The target is a DUF4806 domain-containing protein from Macrosiphum euphorbiae.

Target sequence: MVMETNQKVNCTLGDIFLSPAFIEQFPILNSDRFKLVEDRILNEPEYVPQLGSFIKTIGGTNLKNNVIRILSKLITNQYAITCSWTGRGKNIDTRLGDSGLMNSIKNVIKEIYSNSYTDSEFEKIVPDWLRHANTRFSRTK

Starting binder: PSEEEVEELLEEIKENLRRFFKGRGPETERIVEKIVEKLKEKFESGEISYEQLIRIYKFIASLVEDDDEVKEYEEIEEEEQ

Folding the sequences together gives this model.
């Protein structure tokens, strides 16, 4: 059997460091870049395993820490100000709930923390992180 | 960029990869050396630019640093309890 298809989907830890074009996509700095990522998730089957591997590489010390580290590497604080889980709110231009990006994060976190993961905890962490984005941006700028 | 600047950048990447892979199982040094050698090959061939090499450096460095945003989130959550 030829191993070609398995090679494309079996990214090893560390292969991401050889892919500057993939790394350049992040952090997402505005809604146009978010839409591009969402379009790739929808239309490019090979993109999903790469994104999953990228997210898994970020790591963390526990579920909450890992999620927060992932969010901070994927989305700028400035852009996060205009994001919400529901898409509702003044000056919100992006809904993250049910997005391909959030589902990709969920899938990685479920895999790593299978004994403790709940949708309820994940869906508490992300909105809380978004709610404080303006404070974080103000302190770093 | 000078050859010295590129060699210094590759050495910094190597050090940060050692920190990242510390405690992740056997063969850590072999994995680090393989990644750095491939980065050097890709740079010398023109497949990646010096600017892209800097972006790889910055990404790896961010993985091994304490994240102030994580600490701030945890502090704010503690204050709200």
């Amino acid at each position: 059997m030829v191993m070609e298809t398995n090679q494309k989907v079996n990214c090893t830890l560390g292969d991401i460091f050889l892919s500057p074009a993939f790394i350049e996509q992040f952090p997402i700095l505005n809604s146009d870049r978010f839409k591009l990522v969402e379009d790739r998730i929808l239309n490019e089957p090979e993109y999903v395993p790469q994104l999953g591997s990228f997210i898994k590489t970020i790591g963390g010390t526990n579920l909450k820490n890992n999620v927060i580290r992932i969010l901070s590497k994927l989305i700028t604080n400035q852009y996060a100000i205009t994001c919400s889980w529901t898409g509702r709110g003044k000056n919100i231009d992006t809904r993250l709930g049910d997005s391909g990006l959030m589902n990709s994060i969920k899938n990685v976190i479920k895999e790593i923390y299978s004994n403790s993961y709940t949708d309820s905890e994940f869906e508490k962490i992300v909105p809380d992180w978004l709610r404080h984005a303006n404070t974080r941006f103000s302190r770093t700028k | 960029p000078s050859e010295e600047e590129v060699e210094e950048l590759l050495e910094e990447i190597k050090e940060n990869l050692r920190r990242f892979f510390k405690g992740r199982g056997p063969e850590t040094e072999r994995i680090v050396e393989k990644i750095v050698e491939k980065l050097k090959e890709k740079f010398e061939s023109g497949e990646i630019s010096y600017e892209q090499l800097i972006r790889i450096y910055k990404f790896i460095a961010s993985l091994v640093e304490d994240d102030d945003e994580v600490k701030e989130y945890e502090e704010i959550e503690e204050e709200e309890q």

All structures and outcomes below were computed predictions, with nothing measured in a laboratory.

## Trial 1: I56->E + D67->S

Binder I56, in helix 3, rested against target P20, while binder D67, in a loop, grazed target R69 and K73. The predicted verdict on the pair was much weaker binding. No reliable bound arrangement emerged. Placing a charge against a nonpolar proline ring may have been costly, but neither swap was tested alone.

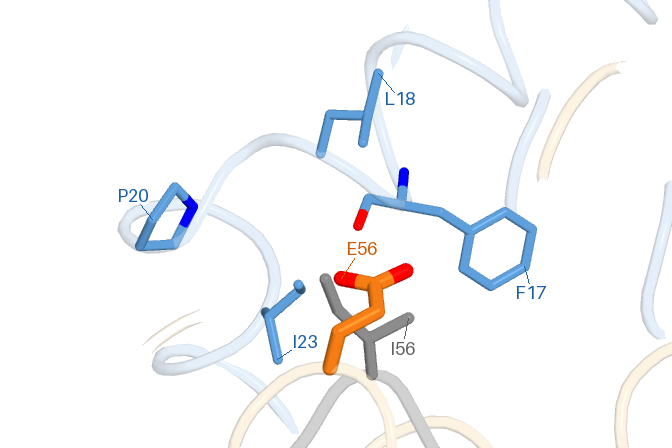
The I56->E site with target F17, L18, P20 and I23, showing the old side chain in gray, the new in orange and target residues in blue. Each close-up shows one of several predicted models, with close polar atoms joined by dashes; only those that persist from model to model count as bonds in the text.

## Trial 2: Q52->K

Binder Q52, in helix 3, touched target P20 and hydrogen-bonded to target E24. The Q52->K variant was dropped, with weaker predicted binding. Lysine only brushed E24, and binder R55 and I56 lost their packing against E24 and P20, respectively. An opposite charge nearby apparently could not replace glutamine's fit.

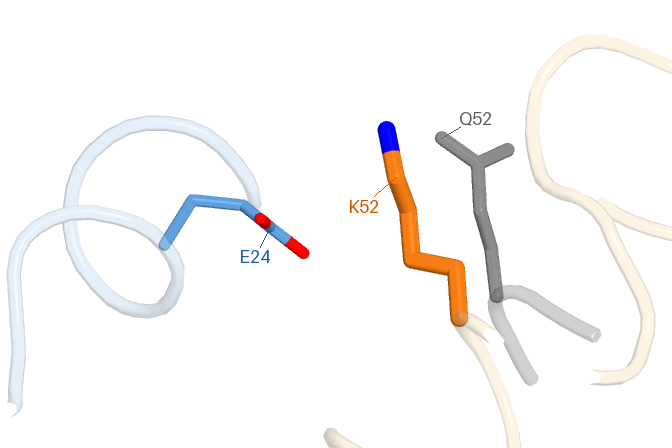
Q52->K near target E24, with the old binder superimposed on the new pose.

## Trial 3: R55->I

Binder R55, also in helix 3, lay against target E24 and formed a salt bridge with it. Isoleucine was predicted to help binding greatly, and this design became the incumbent. I55 gave up the bridge but touched both E24 and target I23. Hydrophobic contact here probably outweighed a charge pair, whose benefit is often offset by the cost of shedding water.

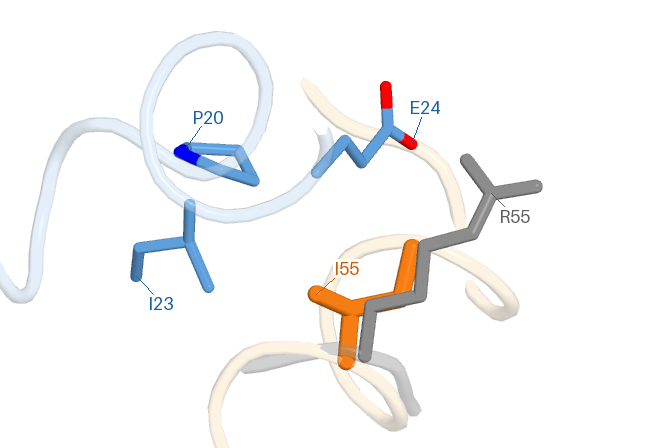
R55->I with target P20, I23 and E24.

## Trial 4: F59->Y + E69->I

Binder F59, in helix 3, contacted target F17, I23, F54 and T57, and binder E69, in helix 4, touched target S72. Predicted binding worsened, so the incumbent stayed. I69 still met S72, but Y59 lost T57 and binder I55 lost I23. A hydroxyl may have suited this largely nonpolar patch poorly, although the second swap could also have been responsible.

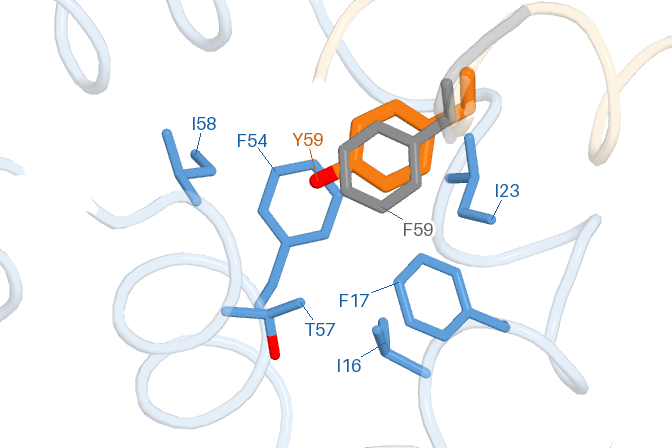
F59->Y amid target I16, F17, I23, F54, T57 and I58.

## Trial 5: I48->Y

Binder I48, in the loop before helix 3, leaned on target P20. The I48->Y variant was expected to bind less well and was set aside. Tyrosine kept the P20 contact, but the binder shifted: its L17, F20 and F21 left target F17, while helix 3 gained contacts with target L18. The larger ring probably could not fit without displacing the binder.

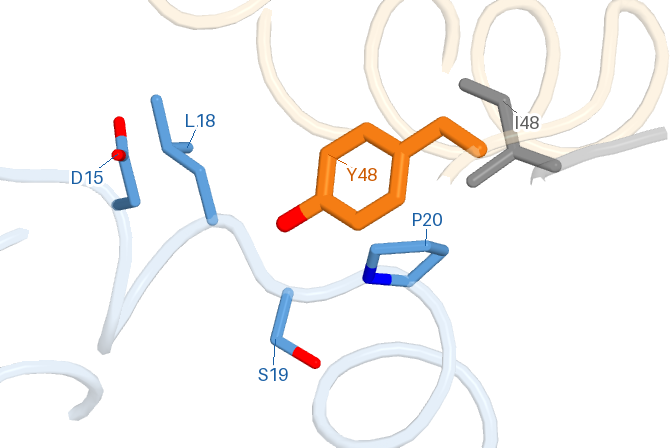
I48->Y beside target D15, L18, S19 and P20.

## Trial 6: I48->Y + E51->R

The same swap at binder I48, against target P20, was combined with one at binder E51, a helix 3 residue with no lasting target contact. Together they hurt predicted binding and were discarded. R51 formed a salt bridge with target E24, but the binder shifted again, pulling its L17 and F20 off target F17. The bridge apparently could not compensate for the tyrosine.

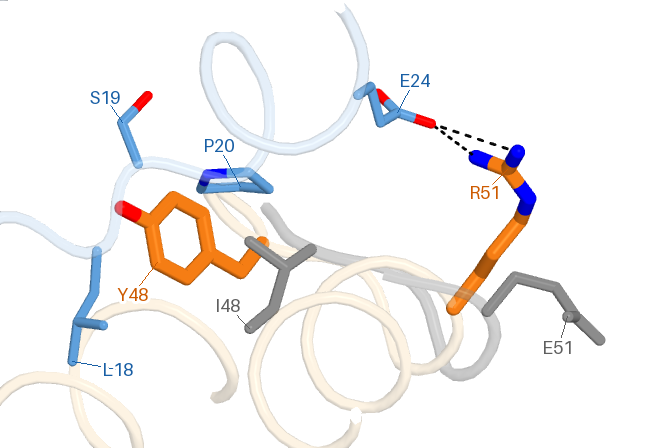
I48->Y + E51->R with target L18, S19, P20 and E24.

## Trial 7: E69->S

Binder E69 sat against target S72. Predicted binding held about steady with serine, and the incumbent remained. S69 only skimmed target I68, R69 and S72. Elsewhere, binder V70 regained contact with R69 and binder E72 lost its salt bridge to target R139. Either glutamate contributed little at this position or these changes offset one another.

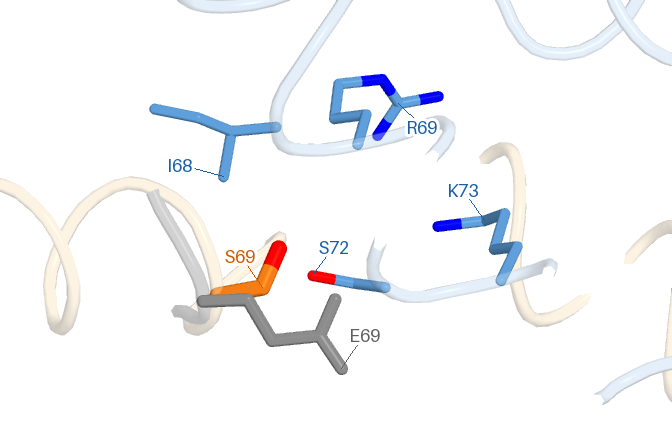
E69->S near target I68, R69, S72 and K73.

## Trial 8: L63->Y

Binder L63, in helix 3, nestled against target F17, I58 and K73, and its backbone hydrogen-bonded to target R69. The L63->Y variant was rejected, with far weaker predicted binding. The model could not place it with any certainty. Leucine probably filled a closely fitted space that could not take a longer, rigid ring ending in a polar group.

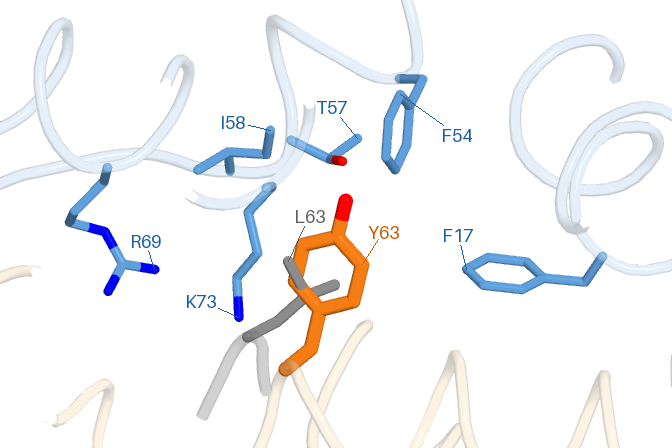
L63->Y among target F17, F54, T57, I58, R69 and K73.

## Trial 9: E77->L

Binder E77, in helix 4, formed a salt bridge with target K64 but also lay near the negatively charged target D128. Leucine helped predicted binding, and the variant became the incumbent, retaining I55. L77 touched target H132. Binder Y73 moved off K64 and D128 to lie against target H132 and R136 and hydrogen-bond to the backbone of target W129. Relief of charge repulsion and the reseated tyrosine may both have contributed.

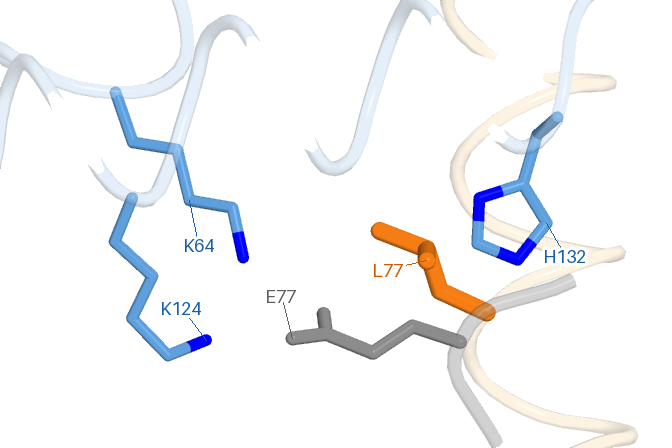
E77->L with target K64, K124 and H132.

## Trial 10: E51->R + I56->V

Binder E51 had no persistent partner on the target, and binder I56 touched target P20. Predicted binding improved, and both swaps joined I55 and L77 in a new incumbent. R51 formed a salt bridge with target E24, while the smaller V56 preserved a nonpolar contact with P20. Better charge matching, a better fit or both could explain the gain, since neither swap was isolated.

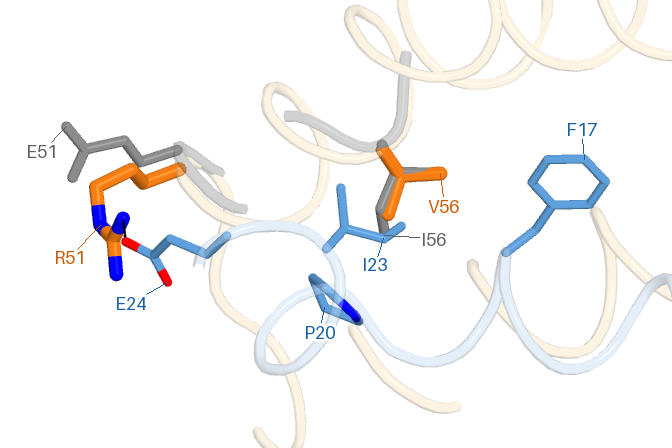
E51->R + I56->V with target F17, P20, I23 and E24.

## Trial 11: K42->L + L63->M

Binder K42, in helix 2, grazed target L18, and binder L63 contacted target F17, I58 and K73. This variant was expected to bind much more weakly and was dropped. L42 made no lasting target contact. M63 kept F17 and K73, adding a backbone hydrogen bond to the latter, but lost I58. As in trial 8, leucine's branched shape may have been hard to replace, though K42->L could have shared the cost.

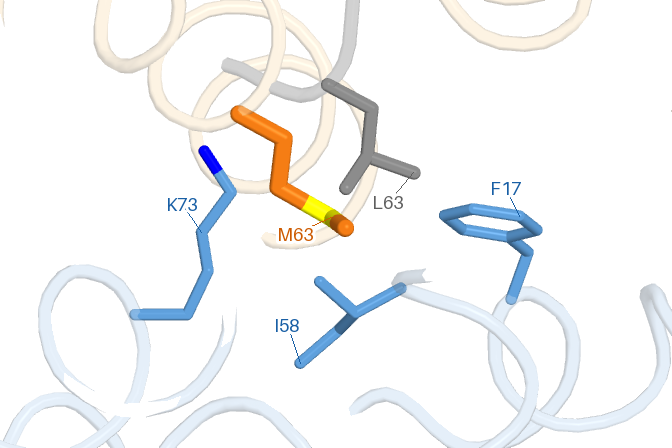
L63->M with target F17, I58 and K73, the old binder overlaid on the new pose.

## Trial 12: Y73->D

Binder Y73, in helix 4, contacted target I68, W129, H132 and R136 and hydrogen-bonded to the backbone of target D128 and W129. Aspartate hurt predicted binding and was not kept. D73 formed salt bridges with target R136 and R139, but lost the hydrogen bonds and the packing against I68, W129 and H132. The charge pairs seemed a poor substitute for a broad ring with a well-placed hydroxyl.

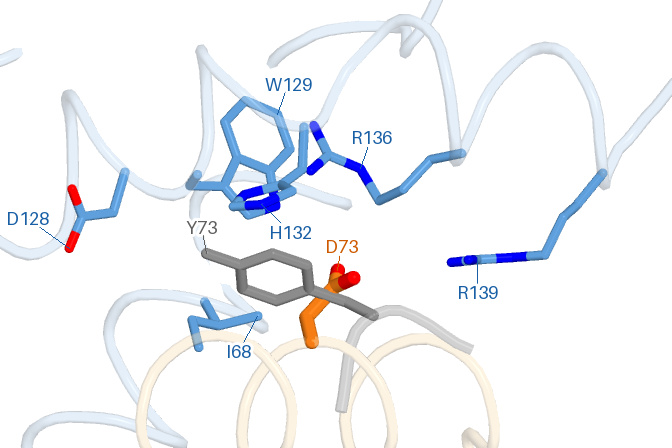
Y73->D with target I68, D128, W129, H132, R136 and R139.

## Trial 13: F21->Y

Binder F21, in helix 1, rested on target F17. Predicted binding stayed about level with tyrosine, leaving the incumbent in place. Y21 made the same contact. The ring probably did the work, with the added hydroxyl neither crowding the target nor finding a useful partner.

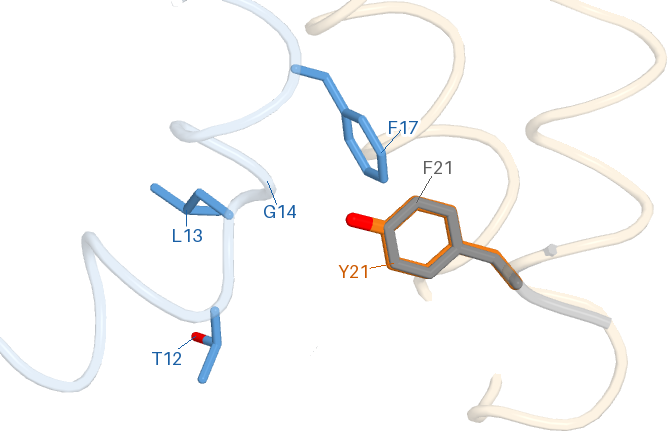
F21->Y beside target T12, L13, G14 and F17.

## Trial 14: I60->W

Binder I60, in helix 3, also touched target F17. The I60->W variant was discarded, with much poorer predicted binding. Tryptophan contacted target T57 instead, and binder F20, F21 and F59 all lost F17, although binder L39 gained it. The bulky side chain probably pried apart the hydrophobic cluster around that target ring.

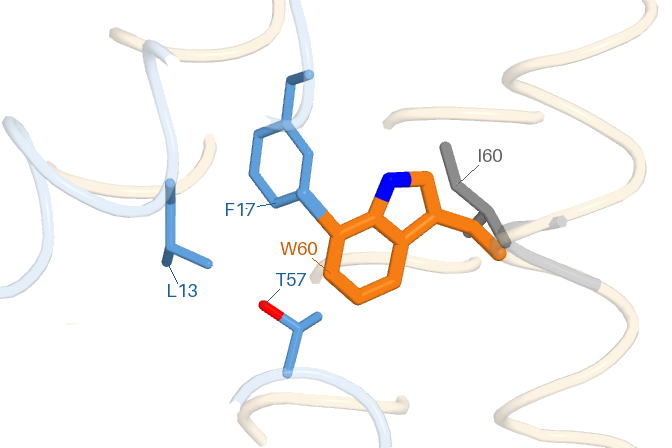
I60->W with target L13, F17 and T57.

## Trial 15: R51->K

Binder R51 formed a salt bridge with target E24. Lysine made little difference to predicted binding, so arginine stayed. K51 kept the positive charge but had no stable target contact. The bridge itself therefore seemed dispensable, and the gain in trial 10 may have come from the change in charge or from V56.

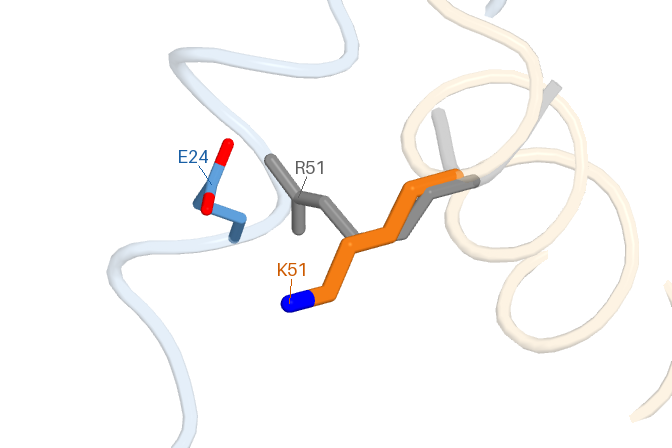
R51->K near target E24.

## Trial 16: L17->I

Binder L17, in helix 1, lay against target F17. Predicted binding was essentially unchanged with isoleucine, and the incumbent stood. I17 kept the contact amid small adjustments: binder V56 gained F17, while binder F21 traded it for target L13. The site appeared to tolerate different branching in a nonpolar side chain of the same size.

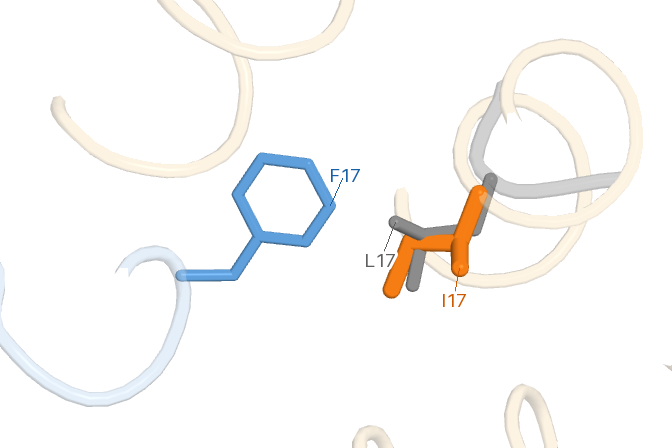
L17->I against target F17.

## Trial 17: L17->M

Binder L17, touching target F17, was next replaced with methionine. The L17->M variant offered no clear predicted gain or loss and was not adopted. M17 also reached F17, while binder I35 moved from that ring to target L18. Together with trial 16, this suggested that nonpolar character mattered more here than exact shape.

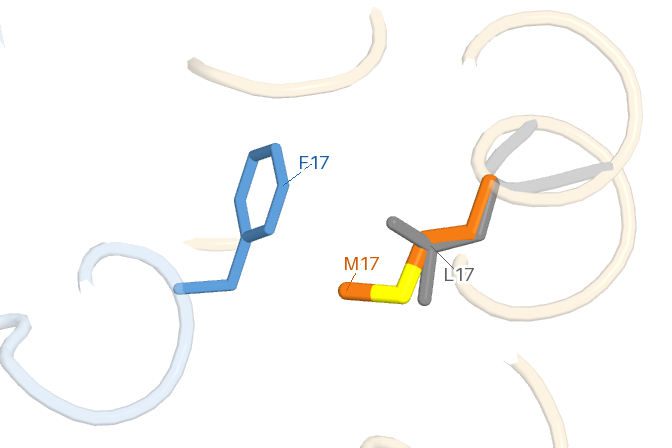
L17->M against target F17.

## Trial 18: V70->Y + Y73->W

In helix 4, binder V70 touched target I68 and R69, while binder Y73 contacted target I68, W129, H132 and R136 and hydrogen-bonded to the target backbone. The pair hurt predicted binding, and the incumbent remained. Y70 traded R69 for target N65. W73 reached target K64 but lost H132 and the hydrogen bonds, as aspartate had. Those losses may have mattered, though the added bulk at position 70 was never tested separately.

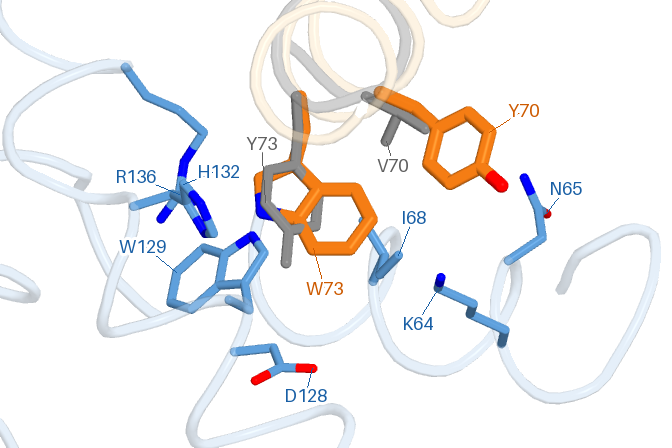
V70->Y + Y73->W with target K64, N65, I68, D128, W129, H132 and R136.

## The resulting design

The best design was the incumbent from trial 10, carrying E51->R + R55->I + I56->V + E77->L. It was predicted to bind far better than the starting binder, with a confidently modelled interface.

Final binder: PSEEEVEELLEEIKENLRRFFKGRGPETERIVEKIVEKLKEKFESGEISYRQLIIVYKFIASLVEDDDEVKEYEEILEEEQ

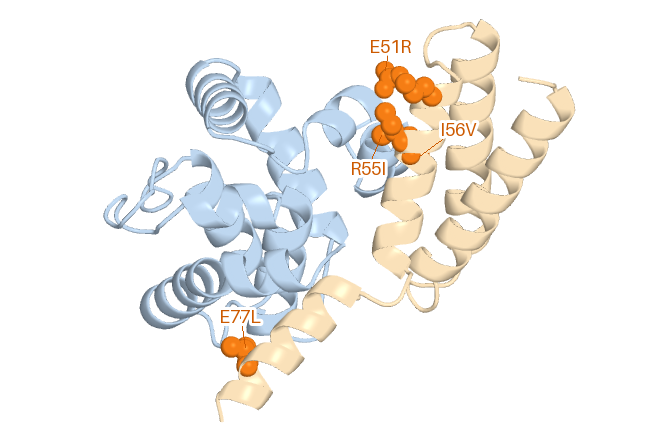
The final complex, with the target in pale blue, the binder in pale orange and the side chains that differ from the start as orange spheres.

## What the target wants from a binder

The predictions favored a close-fitting hydrophobic cluster around target F17, supplied by binder L17, F20, F21, I35, F59, I60 and L63. Position 17 accepted isoleucine or methionine, and position 21 accepted tyrosine. Large rings at 60 and 63 were strongly disfavored. Phenylalanine remained the safer choice at 59, although its replacement was tested only in a pair.

Around target P20, I23 and E24, the predictions favored compact nonpolar side chains: isoleucine at binder positions 48 and 55, and valine or isoleucine at 56. Glutamine was preferred to lysine at 52, while arginine and lysine served about equally at 51.

On helix 4, they favored tyrosine at binder position 73, packed against target I68, W129, H132 and R136 and hydrogen-bonded to the target backbone. Leucine was preferred at 77, where glutamate had approached target D128, although leucine's own contact with H132 did not persist in the final model.

The changes to avoid were added bulk at closely fitted sites and charges introduced at the expense of packing. Salt bridges were a poor guide to predicted binding: the swaps at binder positions 55 and 77 each removed one and improved the design, whereas aspartate at 73 added bridges and worsened it.